# Mutating a nanobody against a rhodanese domain-containing protein

The target is a rhodanese domain-containing protein from Bacteroidota: MKELFYNNGFISGKIRSFTCGEVLNLCKAGVVLVDIREDYMNTHKAFDLPNVVSLPKSKIEQAIIPLDKKGYYILADASGLHTAPILNILSQMGYENIGGLSGGLVEWEREQMPVIVNPKEKLSGSCMCQIKYRDA

The starting nanobody, numbered sequentially along its chain: EVQLVESGGGLVQPGGSLRLSCAASGFTVNNYIMSWVRQAPGKGLEWVSYILARTDTANYADSVKGRFTISRDNSKNTLYLQMNSLRAEDTASYYCARLAKYPGEEIVWGQGTLVTVSS

Computed backbone of the complex, before any changes:
Amino acid sequence: MKELFYNNGFISGKIRSFTCGEVLNLCKAGVVLVDIREDYMNTHKAFDLPNVVSLPKSKIEQAIIPLDKKGYYILADASGLHTAPILNILSQMGYENIGGLSGGLVEWEREQMPVIVNPKEKLSGSCMCQIKYRDA
Amino acid sequence: EVQLVESGGGLVQPGGSLRLSCAASGFTVNNYIMSWVRQAPGKGLEWVSYILARTDTANYADSVKGRFTISRDNSKNTLYLQMNSLRAEDTASYYCARLAKYPGEEIVWGQGTLVTVSS
């Protein structure tokens, strides 16, 4: 995994970025896509990838992150404009193997990558106490 | 209704084994990243393990690596945690969790099952 992740992408500023084709191949190989879009903005479309976690940037900023710090993650937003600040936050928290999807969902769709339309299943109301992730 | 129900906790001697189960309803386990999280008495939550959707690829906290094995049985829609070589420090309530996949979803937690490791 380490060689595959670091043999792909490019450095833009201080973050590693990936093209849509690279993200597709990496996620098929077991990299987790982290969708940082907020819940209200993006309920109609989602990434059609094997392993996606919906983790809004506001929860990352509150350190509510249910992910191992040594795992391999690619962050994605709507347009690619908001991933760099969040990647910096995660890096400061000790997340090592992270990068961003260049162009976000907009570019993903433009390149005809797999998308789910209306993905939300009917959820019964889950009520639960907020739990903060302490260690990885 | 989406639910997770853990079972299989109990009292065990150091060096012993337990298998925890997490029965899921209202969604397909194989379509989500599933996780085990534990909370020792008087302590915060500790991530234990997760298993990727549609594969057997799994990750473990260093504290349990080599002793614990996460798995799922898709025909029973059930997640498992096989715990071997148990130690006193493994004493905790163990929670099964479904990570959110799509915008608007929340993490789903089970009620927890208590594991006590003592002589």
């Amino acid at each position: 995994m380490k060689e595959l992740f670091y043999n792909n992408g490019f450095i833009s500023g201080k973050i590693r970025s990936f093209t849509c084709g690279e993200v597709l191949n990496l996620c098929k190989a077991g990299v987790v896509l982290v969708d940082i879009r907020e819940d209200y903005m993006n309920t109609h479309k989602a990434f059609d990838l094997p392993n996606v976690v919906s983790l809004p940037k506001s929860k990352i900023e509150q350190a509510i992150i249910p992910l191992d710090k040594k795992g391999y993650y690619i962050l994605a937003d709507a347009s690619g404009l908001h991933t760099a600040p969040i990647l910096n936050i995660l890096s400061q928290m000790g997340y090592e193997n992270i990068g961003g999807l260049s162009g976000g969902l907009v570019e993903w769709e433009r390149e005809q990558m797999p998308v789910i339309v209306n993905p939300k299943e009917k959820l019964s109301g889950s009520c639960m106490c907020q739990i903060k992730y302490r260690d990885a | 209704e989406v639910q997770l129900v853990e079972s299989g906790g109990g009292l065990v001697q150091p060096g012993g084994s337990l298998r925890l189960s997490c029965a899921a309803s209202g969604f397909t386990v194989n379509n989500y990243i599933m996780s085990w999280v534990r909370q020792a008495p008087g302590k915060g939550l500790e991530w234990v393990s997760y298993i990727l959707a549609r594969t057997d690829t799994a990750n473990y906290a260093d504290s349990v690596k080599g002793r614990f094995t996460i798995s799922r049985d898709n025909s029973k829609n059930t997640l498992y945690l096989q715990m071997n070589s148990l130690r006193a420090e493994d004493t905790a309530s163990y929670y099964c969790a479904r990570l959110a996949k799509y915008p608007g979803e929340e993490i789903v937690w089970g009620q927890g099952t208590l594991v006590t490791v003592s002589s």

Nothing here is measured: every structure and outcome is a computed prediction.

## R to I at position 98, G to Y at position 104

Do these CDR3 mutations leave the binder holding the target better or worse than the starting design? Far worse, by prediction, so the start remains the working design.

The binder's R98 has no stable target contact, while G104 hydrogen-bonds through its backbone to target D39. The variant cannot be placed reliably on the target. Losing glycine's flexibility or arginine's charge might disturb the loop, but no contacts are available to settle it.

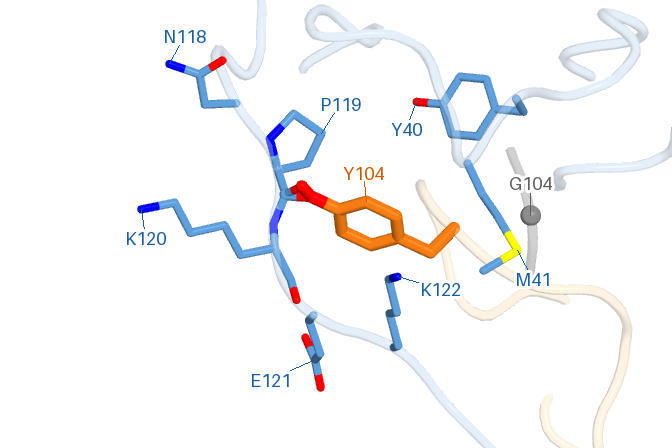
G to Y at position 104 near target Y40, M41 and N118, with the old side chain gray, the new one orange and target residues blue. The close-ups each come from a single predicted structure, whose polar contacts are dashed; the discussion ignores those that don't recur across predictions.

## I to R at position 33, Y to N at position 102

Does this pair weaken the interaction? Yes, predicted binding weakens greatly, and neither mutation is kept.

In the working design, I33 in CDR1 rests against target V32 and N51, and Y102 in CDR3 against target I116 and P119. The variant has no dependable binding geometry. Putting a charge and a small amide against these largely nonpolar patches is a plausible cause.

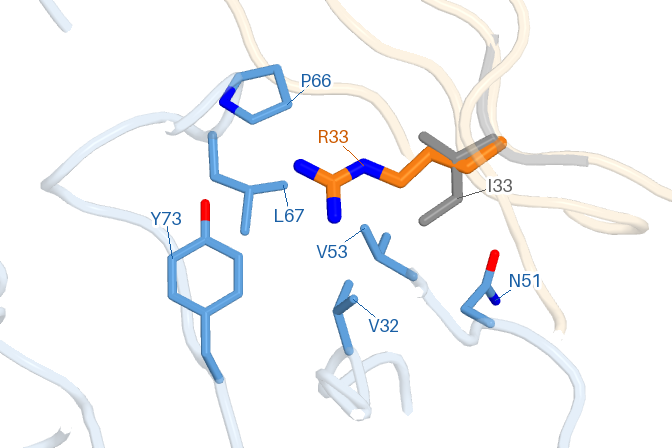
I to R at position 33, overlaid on the earlier design's pose, near target V32, N51 and L67.

## L to F at position 52, I to T at position 107

What is the consequence of this trial for binding? Predicted binding is enhanced, and both mutations enter the working design.

In CDR2, F52 keeps leucine's contacts with target G30 and N51 and also reaches V32. In CDR3, the smaller T107 only grazes target P66, where isoleucine sat snugly. The binder shifts: its L99 and A100 settle against target V53 and S54, and its K101 hydrogen-bonds to the target's P50 backbone, although its Y50 loses a hydrogen bond to target Y73. The gain may come from this reseating as a whole.

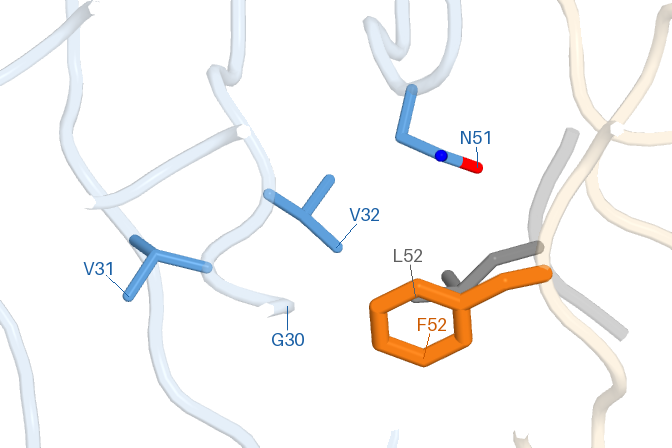
L to F at position 52 beside target G30, V32 and N51.

## R to Y at position 54, K to T at position 101, E to M at position 105

Does this combination help, hurt or make no difference? It hurts predicted binding badly and is dropped.

The binder's R54 and E105 only brush target P50 and L123, respectively. Its K101 has more to lose, lying along target P50 and V52 and bonding to the P50 backbone. Threonine may be too short for that job, though the variant's placement is too uncertain to tell.

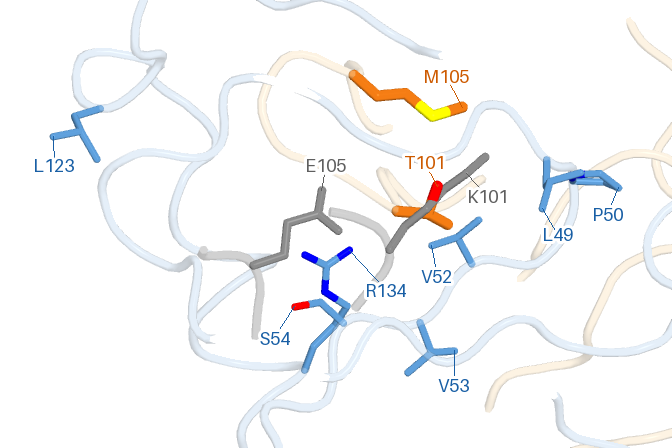
K to T at position 101 and E to M at position 105, with target P50, V52 and L123.

## F to L at position 52, R to Y at position 54, E to K at position 106

How does this set look for binding? Promising: modelled binding improves, and the variant becomes the working design.

The restored L52 keeps target G30 and N51 but gives up V32. Nearby, Y54 lies against target P50, as aromatic rings often do with proline. In CDR3, E106 had a salt bridge to target K59 but sat near the like-charged D39; K106 makes no lasting contact. Elsewhere, binder S35 and V37 close onto target P66, with S35 bonding to its backbone, while binder K101 lets go of target P50. Better packing and relief of repulsion may both contribute.

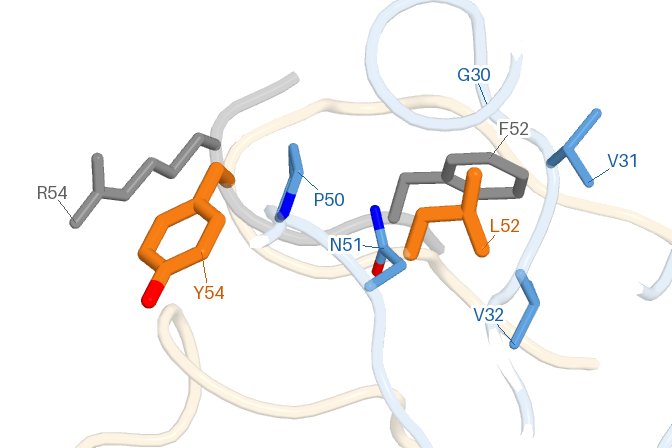
F to L at position 52 and R to Y at position 54, with target G30, P50 and N51.

## I to V at position 33, Y to G at position 50, A to T at position 53

Is binding better or worse with these mutations? It is predicted to be much worse, so the working design stands.

The binder's V33 meets target V53 instead of V32 and N51. Its T53 keeps a backbone bond to target N51 and adds hydrogen bonds to N51 and the P50 backbone. Glycine, however, removes the Y50 ring that covered target L67 and D68, and contacts with target V52 and I64 also disappear. The losses apparently outweigh the new bonds.

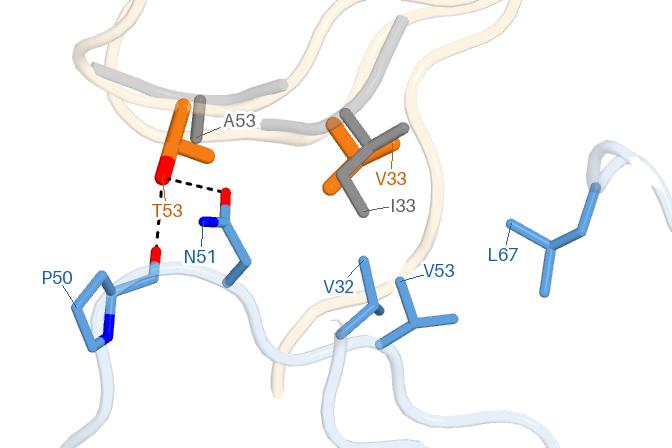
I to V at position 33 and A to T at position 53, with target V32, P50, N51 and V53.

## I to Y at position 33, L to F at position 52

Do these aromatic replacements weaken the interaction? Yes, severely in the prediction, and both are discarded.

The binder's I33 and L52 both touch target N51, alongside V32 and G30 respectively, and no convincing complex emerges once they are enlarged. Since F52 was accommodated earlier, suspicion falls on Y33 or on crowding between the rings.

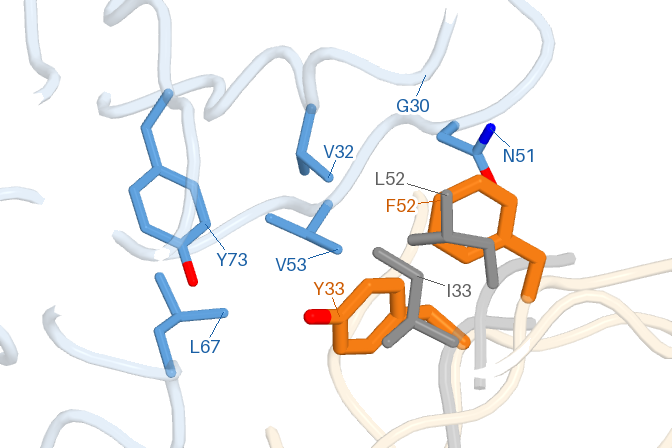
I to Y at position 33 and L to F at position 52, near target G30, V32 and N51.

## A to E at position 97, K to H at position 101

What do these CDR3 mutations mean for binding? Computed binding is sharply reduced, and the working design is unchanged.

The binder's A97 fits against target P66 and its K101 against target V52, but their replacements make only glancing contact. The binder moves, regaining the bond to target Y73 but pulling its S35 and V37 off P66 and bringing its K65 near the like-charged target K70. A carboxylate probably suits the nonpolar proline poorly, though histidine may share the blame.

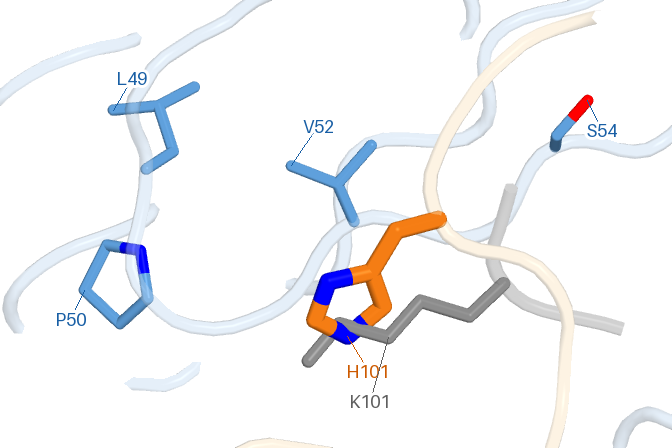
K to H at position 101 near target P50, V52 and S54.

## I to L at position 33

Is this mutation helpful, harmful or neutral? It helps predicted binding, and L33 joins the working design.

Leucine keeps the contact with target V32 and trades the polar N51 for the nonpolar L67. It matches isoleucine in size but branches farther from the backbone, which seems to fit this hydrophobic patch better. Here the credit belongs to a single mutation.

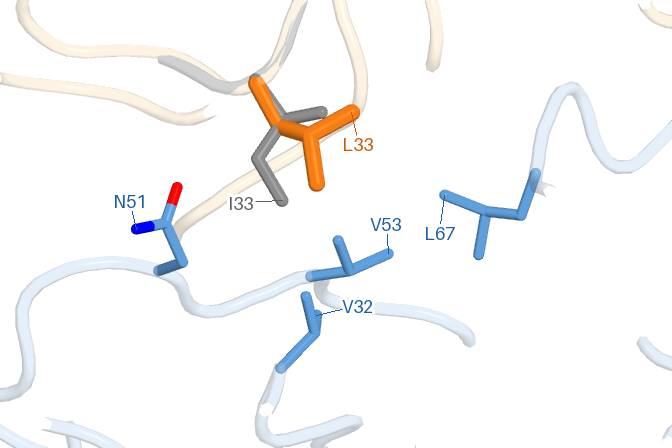
I to L at position 33 among target V32, N51, V53 and L67.

## K to R at position 101

How does this exchange of positive side chains look? Unremarkable, with predicted binding about the same, so K101 stays.

Arginine still leans on target V52 and adds a hydrogen bond to the target's L49 backbone, while binder N59 settles against target D68. An extra hydrogen bond need not pay, perhaps because it replaces bonds to water.

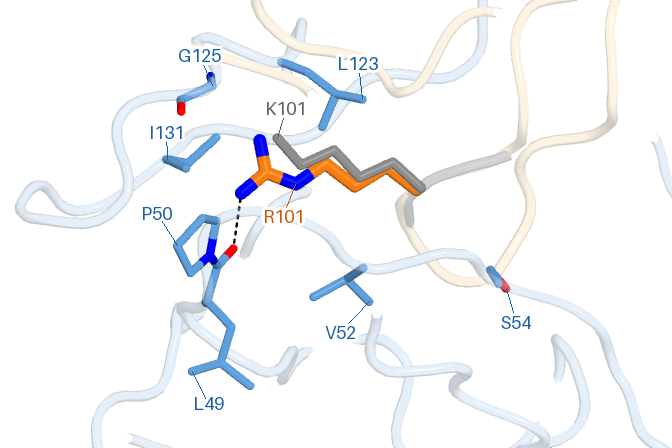
K to R at position 101 beside target L49, P50 and V52.

## Y to F at position 50, A to S at position 53, G to Y at position 104

Does this trial leave binding better or worse than the working design's? Far worse, as modelled, and nothing carries forward.

The binder's F50 still covers target L67 and D68, and S53 adds hydrogen bonds to target N51 and the P50 backbone. Its Y104 reaches target N118 and Y133 but loses glycine's backbone bond to target D39. That loss is a reasonable suspect, although Y104 is not tested alone.

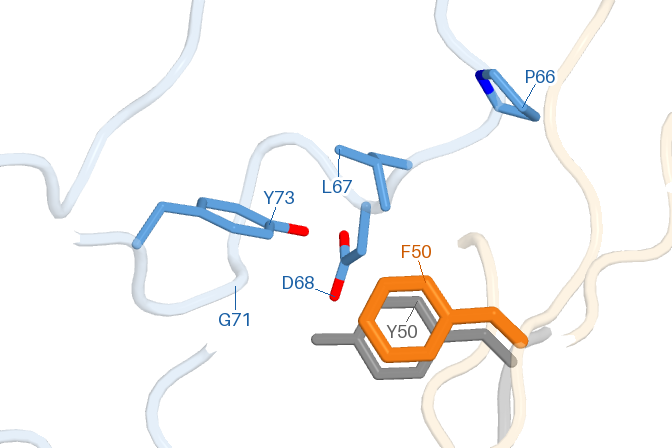
Y to F at position 50 near target L67, D68 and Y73.

## Y to F at position 54

Does removing this hydroxyl weaken the interaction? No, the predicted interaction is essentially unaffected, and the working design keeps Y54.

Either ring rests on target P50, suggesting that the ring supplies the contact and the hydroxyl adds little.

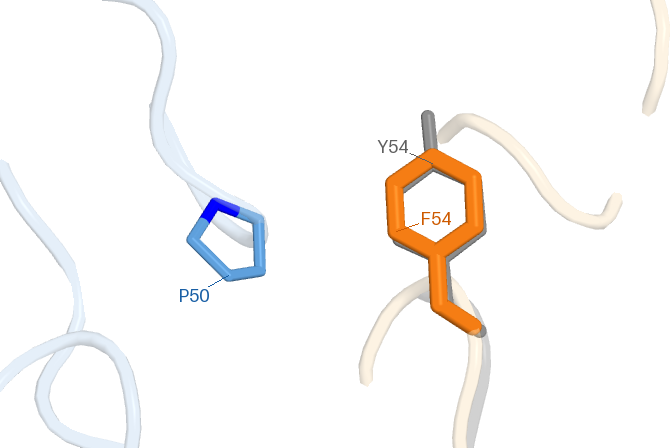
Y to F at position 54 beside target P50.

## Y to T at position 50, N to L at position 59, A to L at position 97

How would you sum up this trial's effect? Expected binding is greatly reduced, and the variant is set aside.

The binder's T50 leaves target L67 and D68 and merely skims P66, while L59 cannot make asparagine's hydrogen bond to D68. Its L97 still meets target P66, but its L33 slips off target L67 and W109 off target I64. Losing the hold on this target loop probably explains much of the drop.

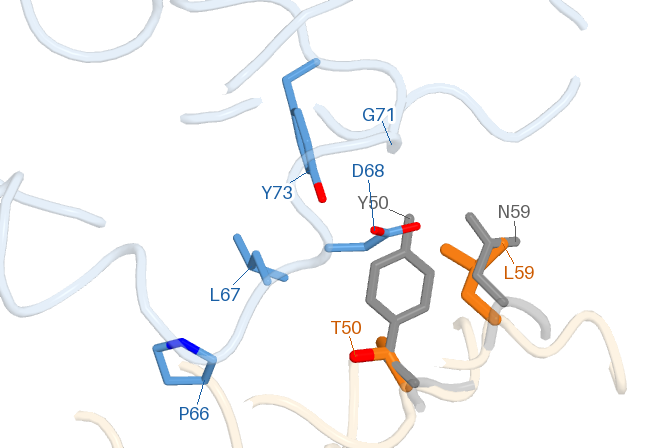
Y to T at position 50 and N to L at position 59, with target P66, L67 and D68.

## L to I at position 33, A to S at position 100, Y to H at position 102

Would you rate these as helping, hurting or neutral? They hurt heavily in the prediction and are not adopted.

The binder's I33 returns from target L67 to N51, undoing an earlier gain. Its S100 keeps the backbone pairing with target S54 and adds a side-chain bond there. H102 also bonds to S54, but abandons tyrosine's contacts with target A46, I116 and P119. Polar bonds seem a poor substitute for this nonpolar surface.

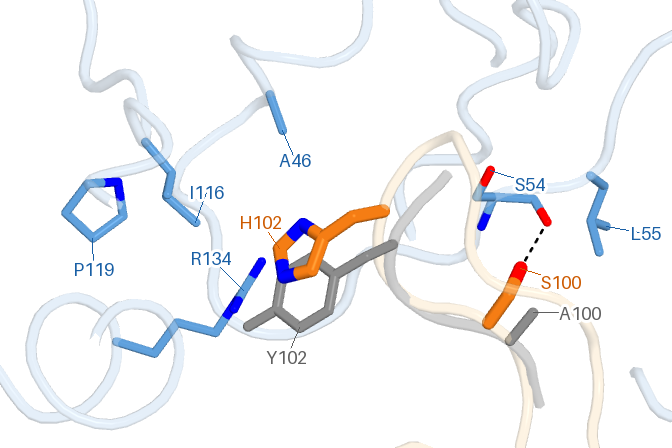
Y to H at position 102 and A to S at position 100, with target A46, S54, I116 and P119.

## L to D at position 33, Y to F at position 50

How does this pair look for binding? Poor: predicted binding deteriorates steeply, and the working design stays.

The variant finds no trustworthy position on the target. Binder F50 earlier preserved tyrosine's contacts with target L67 and D68, so the likelier problem is D33, which brings a charge to where leucine met target V32 and L67.

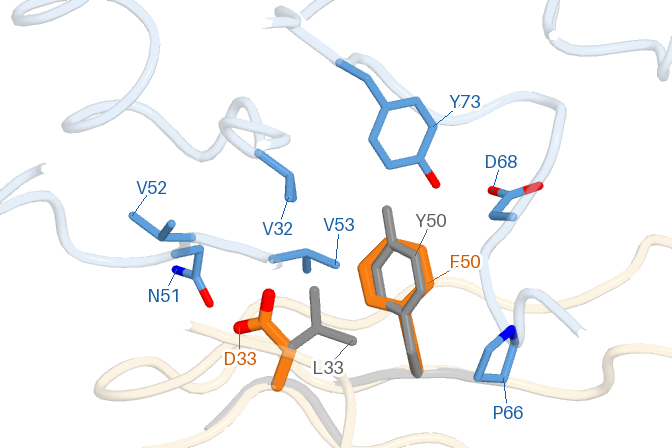
Y to F at position 50 and L to D at position 33, overlaid on the earlier design's pose, near target V32, D68 and Y73.

## L to N at position 52, L to M at position 99, A to T at position 100

Does the binder fare better or worse with these mutations? Predicted binding is far worse, and none is retained.

In the working design, L52 touches target G30 and N51, L99 nestles among target V53, P66 and L67, and A100 pairs backbones with target S54. Changes in polarity and shape could upset any of these, but the modelled complex is too uncertain to say which.

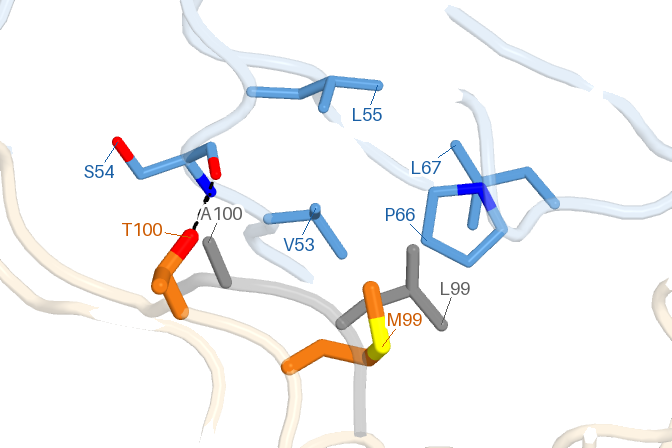
A to T at position 100 and L to M at position 99, with target V53, S54, P66 and L67.

## What this target wants from a binder

The best design overall is predicted to bind far better than the start, in a confidently modelled complex. It carries I to L at position 33, R to Y at position 54, E to K at position 106 and I to T at position 107.

Its sequence is: EVQLVESGGGLVQPGGSLRLSCAASGFTVNNYLMSWVRQAPGKGLEWVSYILAYTDTANYADSVKGRFTISRDNSKNTLYLQMNSLRAEDTASYYCARLAKYPGEKTVWGQGTLVTVSS

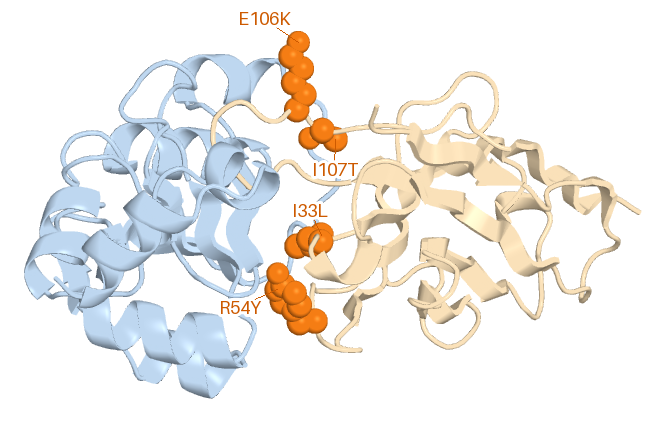
The final complex, with the target pale blue, the binder pale orange and side chains that differ from the start as orange spheres.

The predictions favor a binder that wraps the target loop from I64 to D68. Small S35 and A97 and hydrophobic V37, W47, L99 and W109 surround target P66. An aromatic ring at binder position 50 covers target L67 and D68, while binder N59 hydrogen-bonds to D68 and binder D62 forms a salt bridge with target K70.

They also favor leucine at binder position 33, against target V32 and L67, the only improvement traced to a single mutation. Position 54 accepts tyrosine or phenylalanine against target P50, and position 101 lysine or arginine along target V52. Binder Y102, against target A46, I116 and P119, appears worth preserving, as do the backbone bonds from binder A53, A100 and G104 to target N51, S54 and D39, respectively.

The predictions disfavor variants with charge or a bulky ring at binder position 33, small residues at 50, large ones at 97, smaller polar ones at 102 or tyrosine at 104, though each warning rests on combined mutations. Above all, they discourage giving up close nonpolar contact in exchange for extra hydrogen bonds.